The starting design was a 67-residue minibinder against a MarR family transcriptional regulator from Sebaldella termitidis.

Target: MLFINRNRYVMFAIKSLTLQLKRLLDESAANIEKDMTGIQAGIIAYINISSETGEVFQKDIEEEFNIRRSTATGILNSLEKNDMLKRESVSYDKRLKKLVLTEKSNLFCKKIRETLIADEKKLTENLTAEEIEFFLKIIAKMMKNIMY

Starting binder: MSVEKFEAIAKKKGGLSKDDKLLILYLFLQKALNMASSSSSSSSSSSKEMEEMMKIVEELQKEIAEQ

In silico complex, binder last:
Amino acid sequence: MLFINRNRYVMFAIKSLTLQLKRLLDESAANIEKDMTGIQAGIIAYINISSETGEVFQKDIEEEFNIRRSTATGILNSLEKNDMLKRESVSYDKRLKKLVLTEKSNLFCKKIRETLIADEKKLTENLTAEEIEFFLKIIAKMMKNIMY
Amino acid sequence: MSVEKFEAIAKKKGGLSKDDKLLILYLFLQKALNMASSSSSSSSSSSKEMEEMMKIVEELQKEIAEQ
């Protein structure tokens, strides 16, 4: 009875559920790799995906996650300290360092895929298919009300 | 930007695998949850991103149901 009965405004209920979803995903990441935060896990996922089509640099992280350089530096330093990524020189400019995931990070990404399925099941447990469909209808209506 | 990367990866690989789709969805969720209220910088591309995410989720649901 924590949130819904006290939060008569839909906006507060939505914010409360969003915060709990964030905690769920963060806990799942931390269970796989100690002290892993959600933004760190997202950055690792981004590098894994983006490395398929090119080299990834710190600037790409700043832009994709809309974070300041100092914040990105701290996050990347922590990930490197924990052996999740390495910085490697590129041949065409020795001042540039690309971000390269370690095997530990590739294993992390494999496990994250599995936990995403489990987390969705946990979020929707005790809900019927009808309840889920109705909830999604309500969400779509509210989105339409506040989108142009 | 993420949509362009999905398309580039799909073109290079001849389609997105189930594993690719799961990690892309995870990235989208983590970005949304950590960039919460203040980050509207991707708003001009967000409807295209949402459309592509809906396609990815539909494909995942079908593939998971086949397990």
């Amino acid at each position: 009875m924590l949130f819904i009965n006290r939060n008569r405004y839909v906006m507060f209920a939505i914010k409360s559920l969003t915060l709990q979803l964030k905690r769920l995903l963060d806990e799942s990441a931390a269970n796989i790799e100690k002290d892993m935060t959600g933004i760190q896990a997202g950055i690792i996922a981004y590098i894994n995906i983006s490395s398929e089509t090119g080299e990834v640099f710190q600037k790409d992280i700043e832009e994709e996650f809309n974070i300041r350089r100092s914040t990105a530096t701290g996050i990347l330093n922590s990930l490197e300290k924990n052996d999740m990524l390495k910085r490697e020189s590129v041949s065409y400019d020795k001042r540039l360092k690309k971000l390269v995931l370690t095997e530990k990070s590739n294993l992390f990404c494999k496990k994250i895929r599995e936990t995403l399925i489990a987390d969705e099941k946990k979020l929707t447990e005790n809900l019927t298919a009808e309840e889920i469909e109705f909830f999604l209808k309500i969400i779509a209506k509210m989105m339409k009300n506040i989108m142009y | 930007m993420s949509v362009e990367k999905f398309e580039a990866i799909a073109k290079k690989k001849g389609g997105l695998s189930k594993d690719d789709k799961l990690l892309i969805l995870y990235l989208f969720l983590q970005k949304a949850l950590n960039m919460a209220s203040s980050s509207s910088s991707s708003s001009s591309s967000s409807s295209k991103e949402m459309e592509e995410m809906m396609k990815i989720v539909e494909e995942l649901q079908k593939e998971i149901a086949e397990q």

All structures and outcomes here were computed, not measured. The binder's second helix formed most of the interface. Its Leu23, Tyr26 and Leu27 covered a largely nonpolar target surface including Ala41, Ala45, Ile49, Phe65 and Ile112, flanked by binder Asp19 at target Arg113 and binder Lys31 at target Glu64. The first helix leaned on target Tyr46, Ile49 and Thr53, while the third made little contact.

## Step 1: position 31

The binder received glutamate in place of Lys31, which had lain against target Phe65 and formed a salt bridge with Glu64. Relative to the start, this was predicted to bind far worse. No reliable pose emerged; turning an attraction to target Glu64 into repulsion was the likely cause.

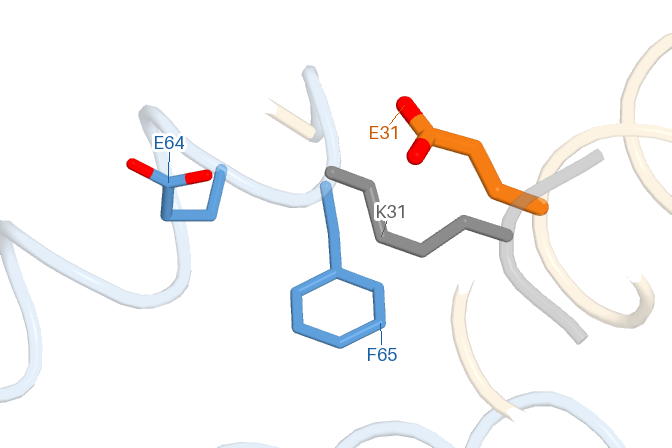
Glutamate in place of Lys31 near target Glu64 and Phe65, with the old side chain gray, the new orange and target residues blue. The close-ups each come from a single predicted structure, whose polar contacts are dashed; the text goes by what most predictions agree on, which may be fewer bonds.

## Step 2: positions 12 and 37

Alanine went in place of Lys12, which had hydrogen-bonded to the backbone of target Glu52, and glutamate in place of Ser37, which lacked a stable partner. The pair was predicted to enhance affinity and became the current lead. Ala12 only grazed the target, while Glu37 formed a salt bridge with target Lys22, a plausible benefit that was not tested separately.

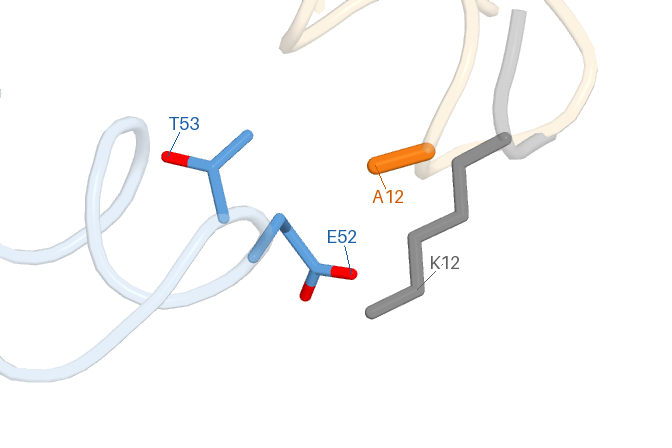
Alanine in place of Lys12 near target Glu52 and Thr53.

## Step 3: position 64

Leucine was tried in place of binder Ile64, which made no lasting contact in the current lead. It produced equivalent modelled binding and was not kept. Leucine likewise left the target alone, probably explaining the indifference.

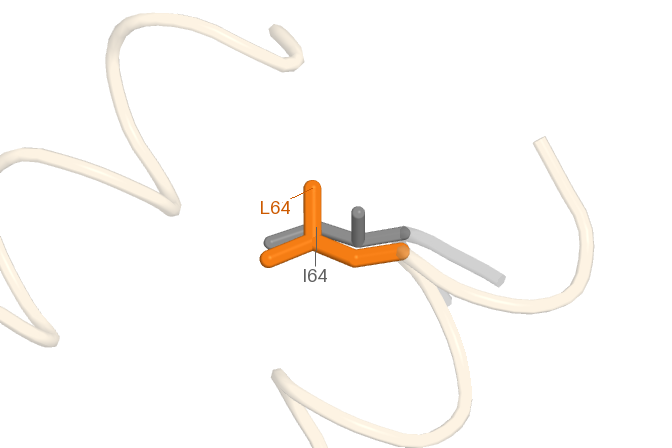
Leucine in place of Ile64, with no target residue close enough to draw.

## Step 4: positions 8 and 19

Threonine went in place of Ala8, which had brushed target Thr53, and tyrosine in place of Asp19, which had rested on target Arg113. Relative to the current lead, this was computed to bind far worse. Thr8 settled against target Thr53 and Tyr19 added a hydrogen bond to target Arg113, but binder Lys5 and Lys13 lost contacts. Removing a negative charge beside the arginine may have contributed.

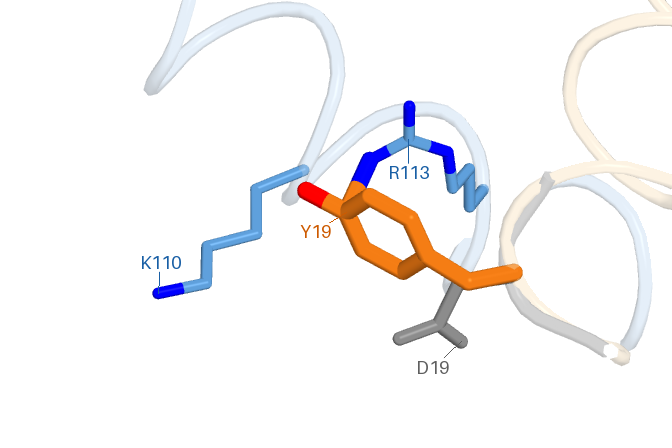
Tyrosine in place of Asp19 near target Lys110 and Arg113.

## Step 5: positions 19, 30 and 33

This step put phenylalanine in place of Asp19, tyrosine in place of Gln30 and valine in place of Leu33. Their respective target partners had been Arg113, the Gly38 and Gly42 pair, and Lys22. The combination was predicted to reduce affinity sharply and gave no dependable pose. Crowding against the glycines was one possible cause, lost charge pairing another.

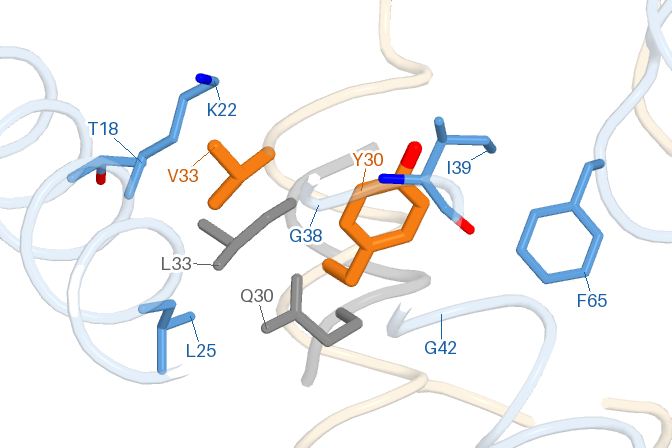
Tyrosine in place of Gln30 and valine in place of Leu33 near target Lys22, Gly38 and Gly42.

## Step 6: positions 5 and 30

Isoleucine went in place of Lys5, which had lain on target Tyr46, and glutamate in place of Gln30, beside the target glycines. Compared with the current lead, these produced looser computed binding. Ile5 scarcely reached target Tyr46, and Glu30 sat near the similarly charged target Asp26. Either lost packing or repulsion could have been responsible.

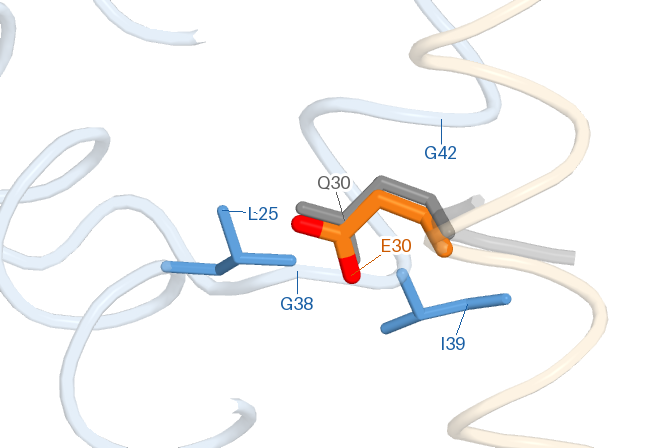
Glutamate in place of Gln30 near target Gly38 and Gly42.

## Step 7: position 26

Tryptophan was tried in place of Tyr26, which had touched target Ala41 and Ile112. It was predicted to bind worse than the current lead. The larger ring also reached target Ala45, but binder Gln30 and Lys31 lost some packing, suggesting that its bulk disturbed the seating of the helix.

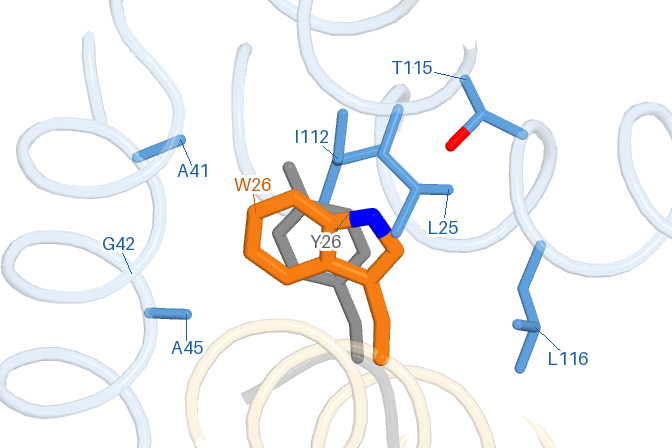
Tryptophan in place of Tyr26 near target Ala41, Ala45 and Ile112.

## Step 8: positions 12 and 28

Lysine returned in place of Ala12, which had skimmed target Glu52 and Thr53, with tyrosine in place of Phe28, which had no regular partner. The prediction was strongly affinity-reducing. Tyr28 stayed unengaged, and Lys12 regained its backbone hydrogen bond while binder Lys13 stopped packing against target Glu52. The neighbouring lysines may have competed, although Tyr28 could not be cleared.

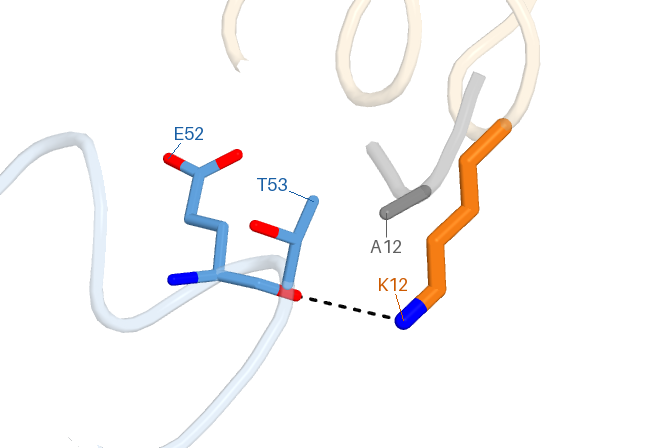
Lysine in place of Ala12 near target Glu52 and Thr53.

## Step 9: positions 29 and 31

Isoleucine went in place of Leu29, which had touched target Leu25, and glutamate in place of Lys31, the partner of target Glu64. Predicted binding was looser than for the current lead. Ile29 made only marginal contact, and Glu31 faced target Glu64, supporting the repulsion inferred in step 1.

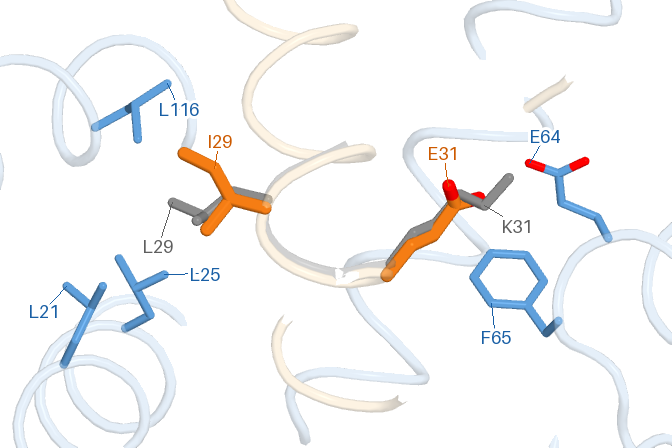
Isoleucine in place of Leu29 and glutamate in place of Lys31 near target Leu25, Glu64 and Phe65.

## Step 10: position 27

Phenylalanine was tried in place of Leu27, which had contacted target Gly42, Tyr46, Ile49 and Phe65. It was predicted to bind better, and became the current lead. The ring exchanged target Gly42 for Glu64 and kept the other partners. An aromatic side chain plausibly fitted this patch, with its two target rings, more snugly.

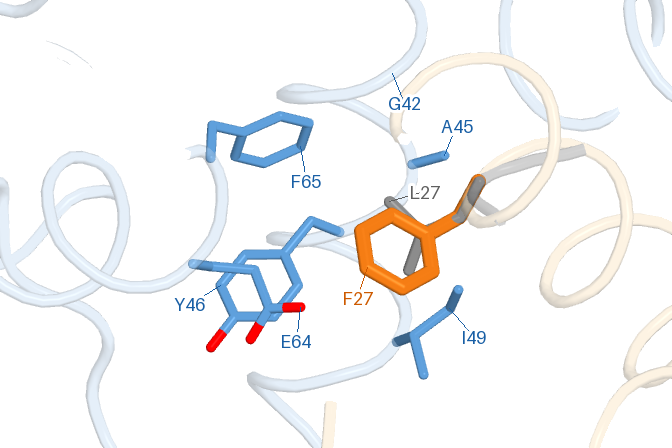
Phenylalanine in place of Leu27 near target Tyr46, Ile49 and Phe65.

## Step 11: positions 24, 30 and 42

The changes were phenylalanine in place of Ile24, which had touched target Ile49, tyrosine in place of Gln30, at the target glycines, and asparagine in place of the unengaged loop residue Ser42. Computed affinity fell steeply, and the binder could not be placed with confidence. Tyr30, shared with step 5, was the leading suspect but was never tested alone.

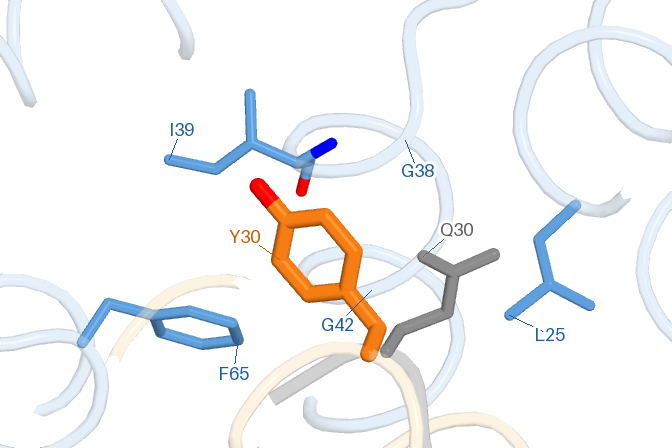
Tyrosine in place of Gln30 near target Gly38, Ile39 and Gly42.

## Step 12: positions 12, 26 and 29

This step put lysine in place of Ala12 (against target Glu52), phenylalanine in place of Tyr26 (against target Ala41, Ile112 and Leu116) and methionine in place of Leu29 (against target Leu25). It produced much looser modelled binding than the current lead. Lys12 recovered its hydrogen bond, Phe26 traded target Leu116 for Ala45, and Met29 kept its partner. Binder Lys31 and Leu33 lost packing, suggesting a shifted helix, though no single change could be blamed.

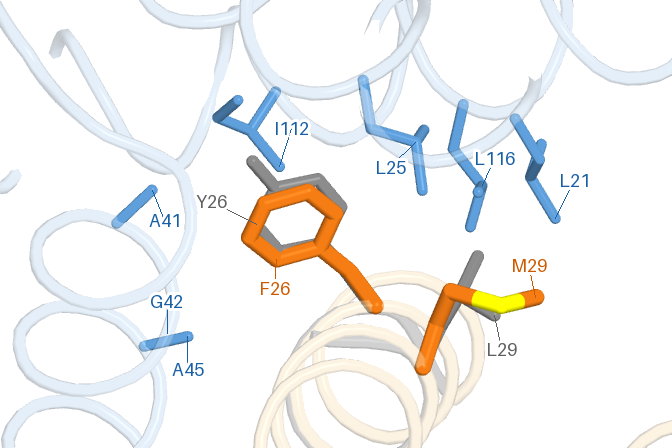
Phenylalanine in place of Tyr26 and methionine in place of Leu29 near target Leu25, Ala41 and Ile112.

## Step 13: positions 38 and 41

The binder's loop received alanine in place of Ser38 and leucine in place of Ser41; both serines had grazed target Asn66. Relative to the current lead, this was predicted to bind worse. Ala38 had no stable partner and Leu41 remained marginal, so the contacts did not explain the loss.

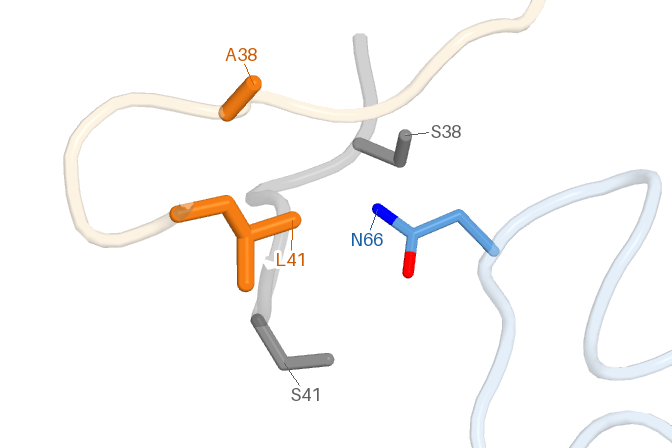
Alanine in place of Ser38 and leucine in place of Ser41 near target Asn66, with the old binder overlaid on the new pose.

## Step 14: position 23

Threonine went in place of Leu23, which had nestled among target Ala45, Asn48, Ile49 and Cys109. The change was predicted to be affinity-neutral and was not retained. Threonine kept the first two partners and hydrogen-bonded to target Arg113, perhaps offsetting the lost nonpolar contact.

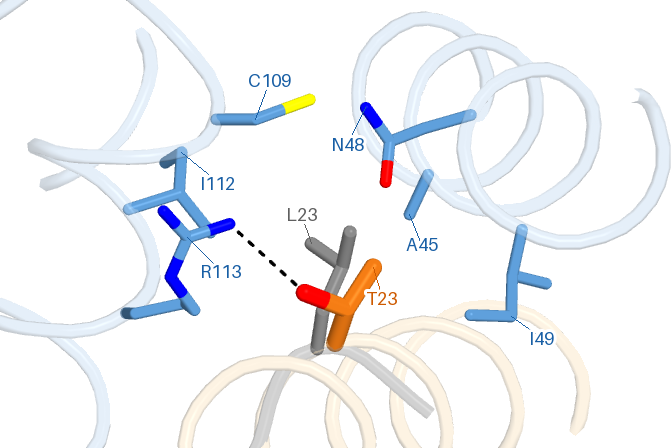
Threonine in place of Leu23 near target Ala45, Asn48 and Arg113.

## Step 15: position 30

Leucine was tried in place of Gln30, which had lain over target Gly38 and Gly42. Compared with the current lead, it produced looser predicted binding. Leucine touched target Leu25, Ala41 and Gly42, while binder Lys31 and Asn34 lost packing. The unbranched, neutral glutamine may better suit the backbone that glycines leave exposed.

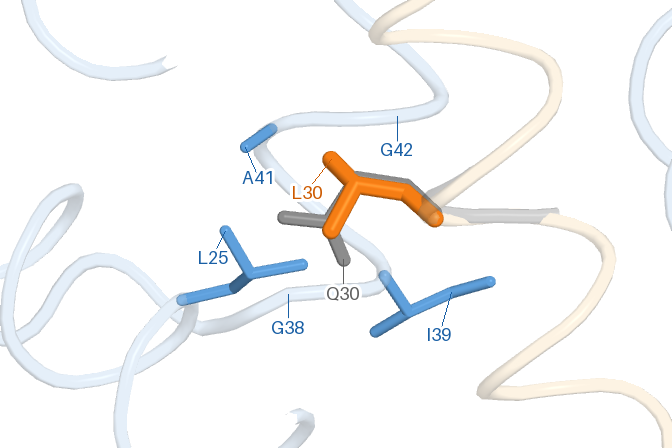
Leucine in place of Gln30 near target Leu25, Ala41 and Gly42.

## Step 16: positions 10, 34 and 66

The binder received lysine in place of Ala10, phenylalanine in place of Asn34 and alanine in place of Glu66. Only Asn34 had consistently touched the target, at Ile39. The set was predicted to enhance affinity and became the current lead. Phe34 spanned target Ile39 and Ile67, while the other two stayed unengaged. Added hydrophobic contact was a likely reason, though the changes were not separated.

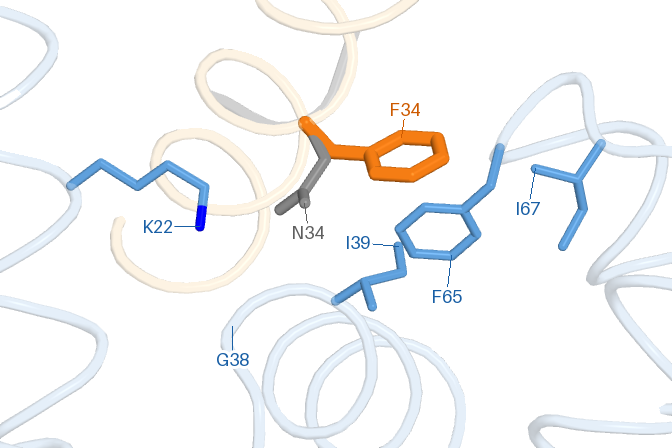
Phenylalanine in place of Asn34 near target Ile39 and Ile67.

## Step 17: positions 37, 41 and 51

Aspartate went in place of Glu37, the salt-bridge partner of target Lys22, glycine in place of the unengaged Ser41, and methionine in place of Glu51, which had brushed target Met147 and Tyr148. Modelled binding was equivalent, and the current lead stood. Asp37 touched the lysine without a salt bridge, Gly41 stayed free, and Met51 met target Tyr148. A loss and a gain may have cancelled.

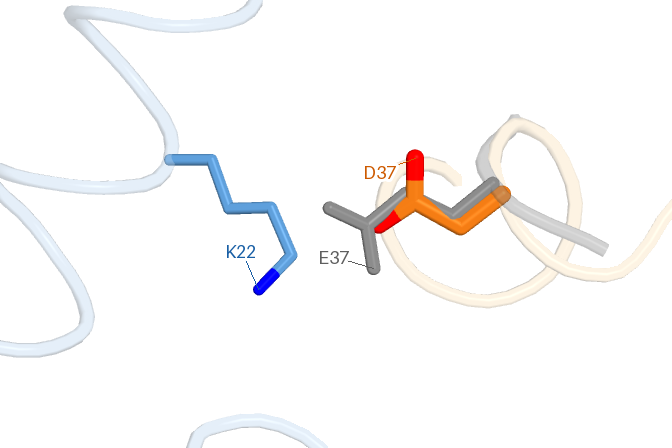
Aspartate in place of Glu37 near target Lys22.

## The resulting design

The best design came from step 16 and was predicted to bind far better than the start. It carried Lys10, Ala12, Phe27, Phe34, Glu37 and Ala66.

Final binder: MSVEKFEAIKKAKGGLSKDDKLLILYFFLQKALFMAESSSSSSSSSSKEMEEMMKIVEELQKEIAAQ

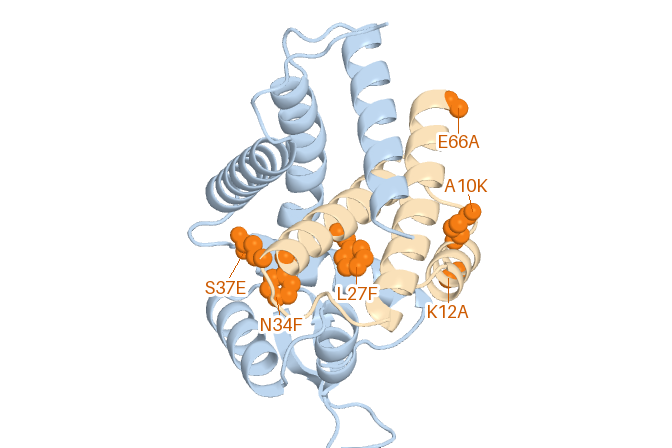
The final complex, with the target pale blue, the binder pale orange and side chains differing from the start as orange spheres.

The predictions favored a binder helix with a nonpolar face: Leu22, Leu23, Ile24, Tyr26, Phe27, Leu29, Leu33 and Phe34. Phenylalanine at 27, between target Tyr46 and Phe65, was the only gain shown by a lone change, and position 23 also tolerated threonine. Glutamine was preferred at 30, over the target glycines. Complementary charges bordered this face, with binder Lys13, Asp19, Lys31 and Glu37 meeting target Glu52, Arg113, Glu64 and Lys22, respectively.

The predictions most clearly disfavored glutamate at binder position 31, tryptophan at 26 and leucine at 30. On the weaker evidence of combined changes, they also argued against tyrosine or glutamate at 30, aromatic residues at 19 and lysine at 12.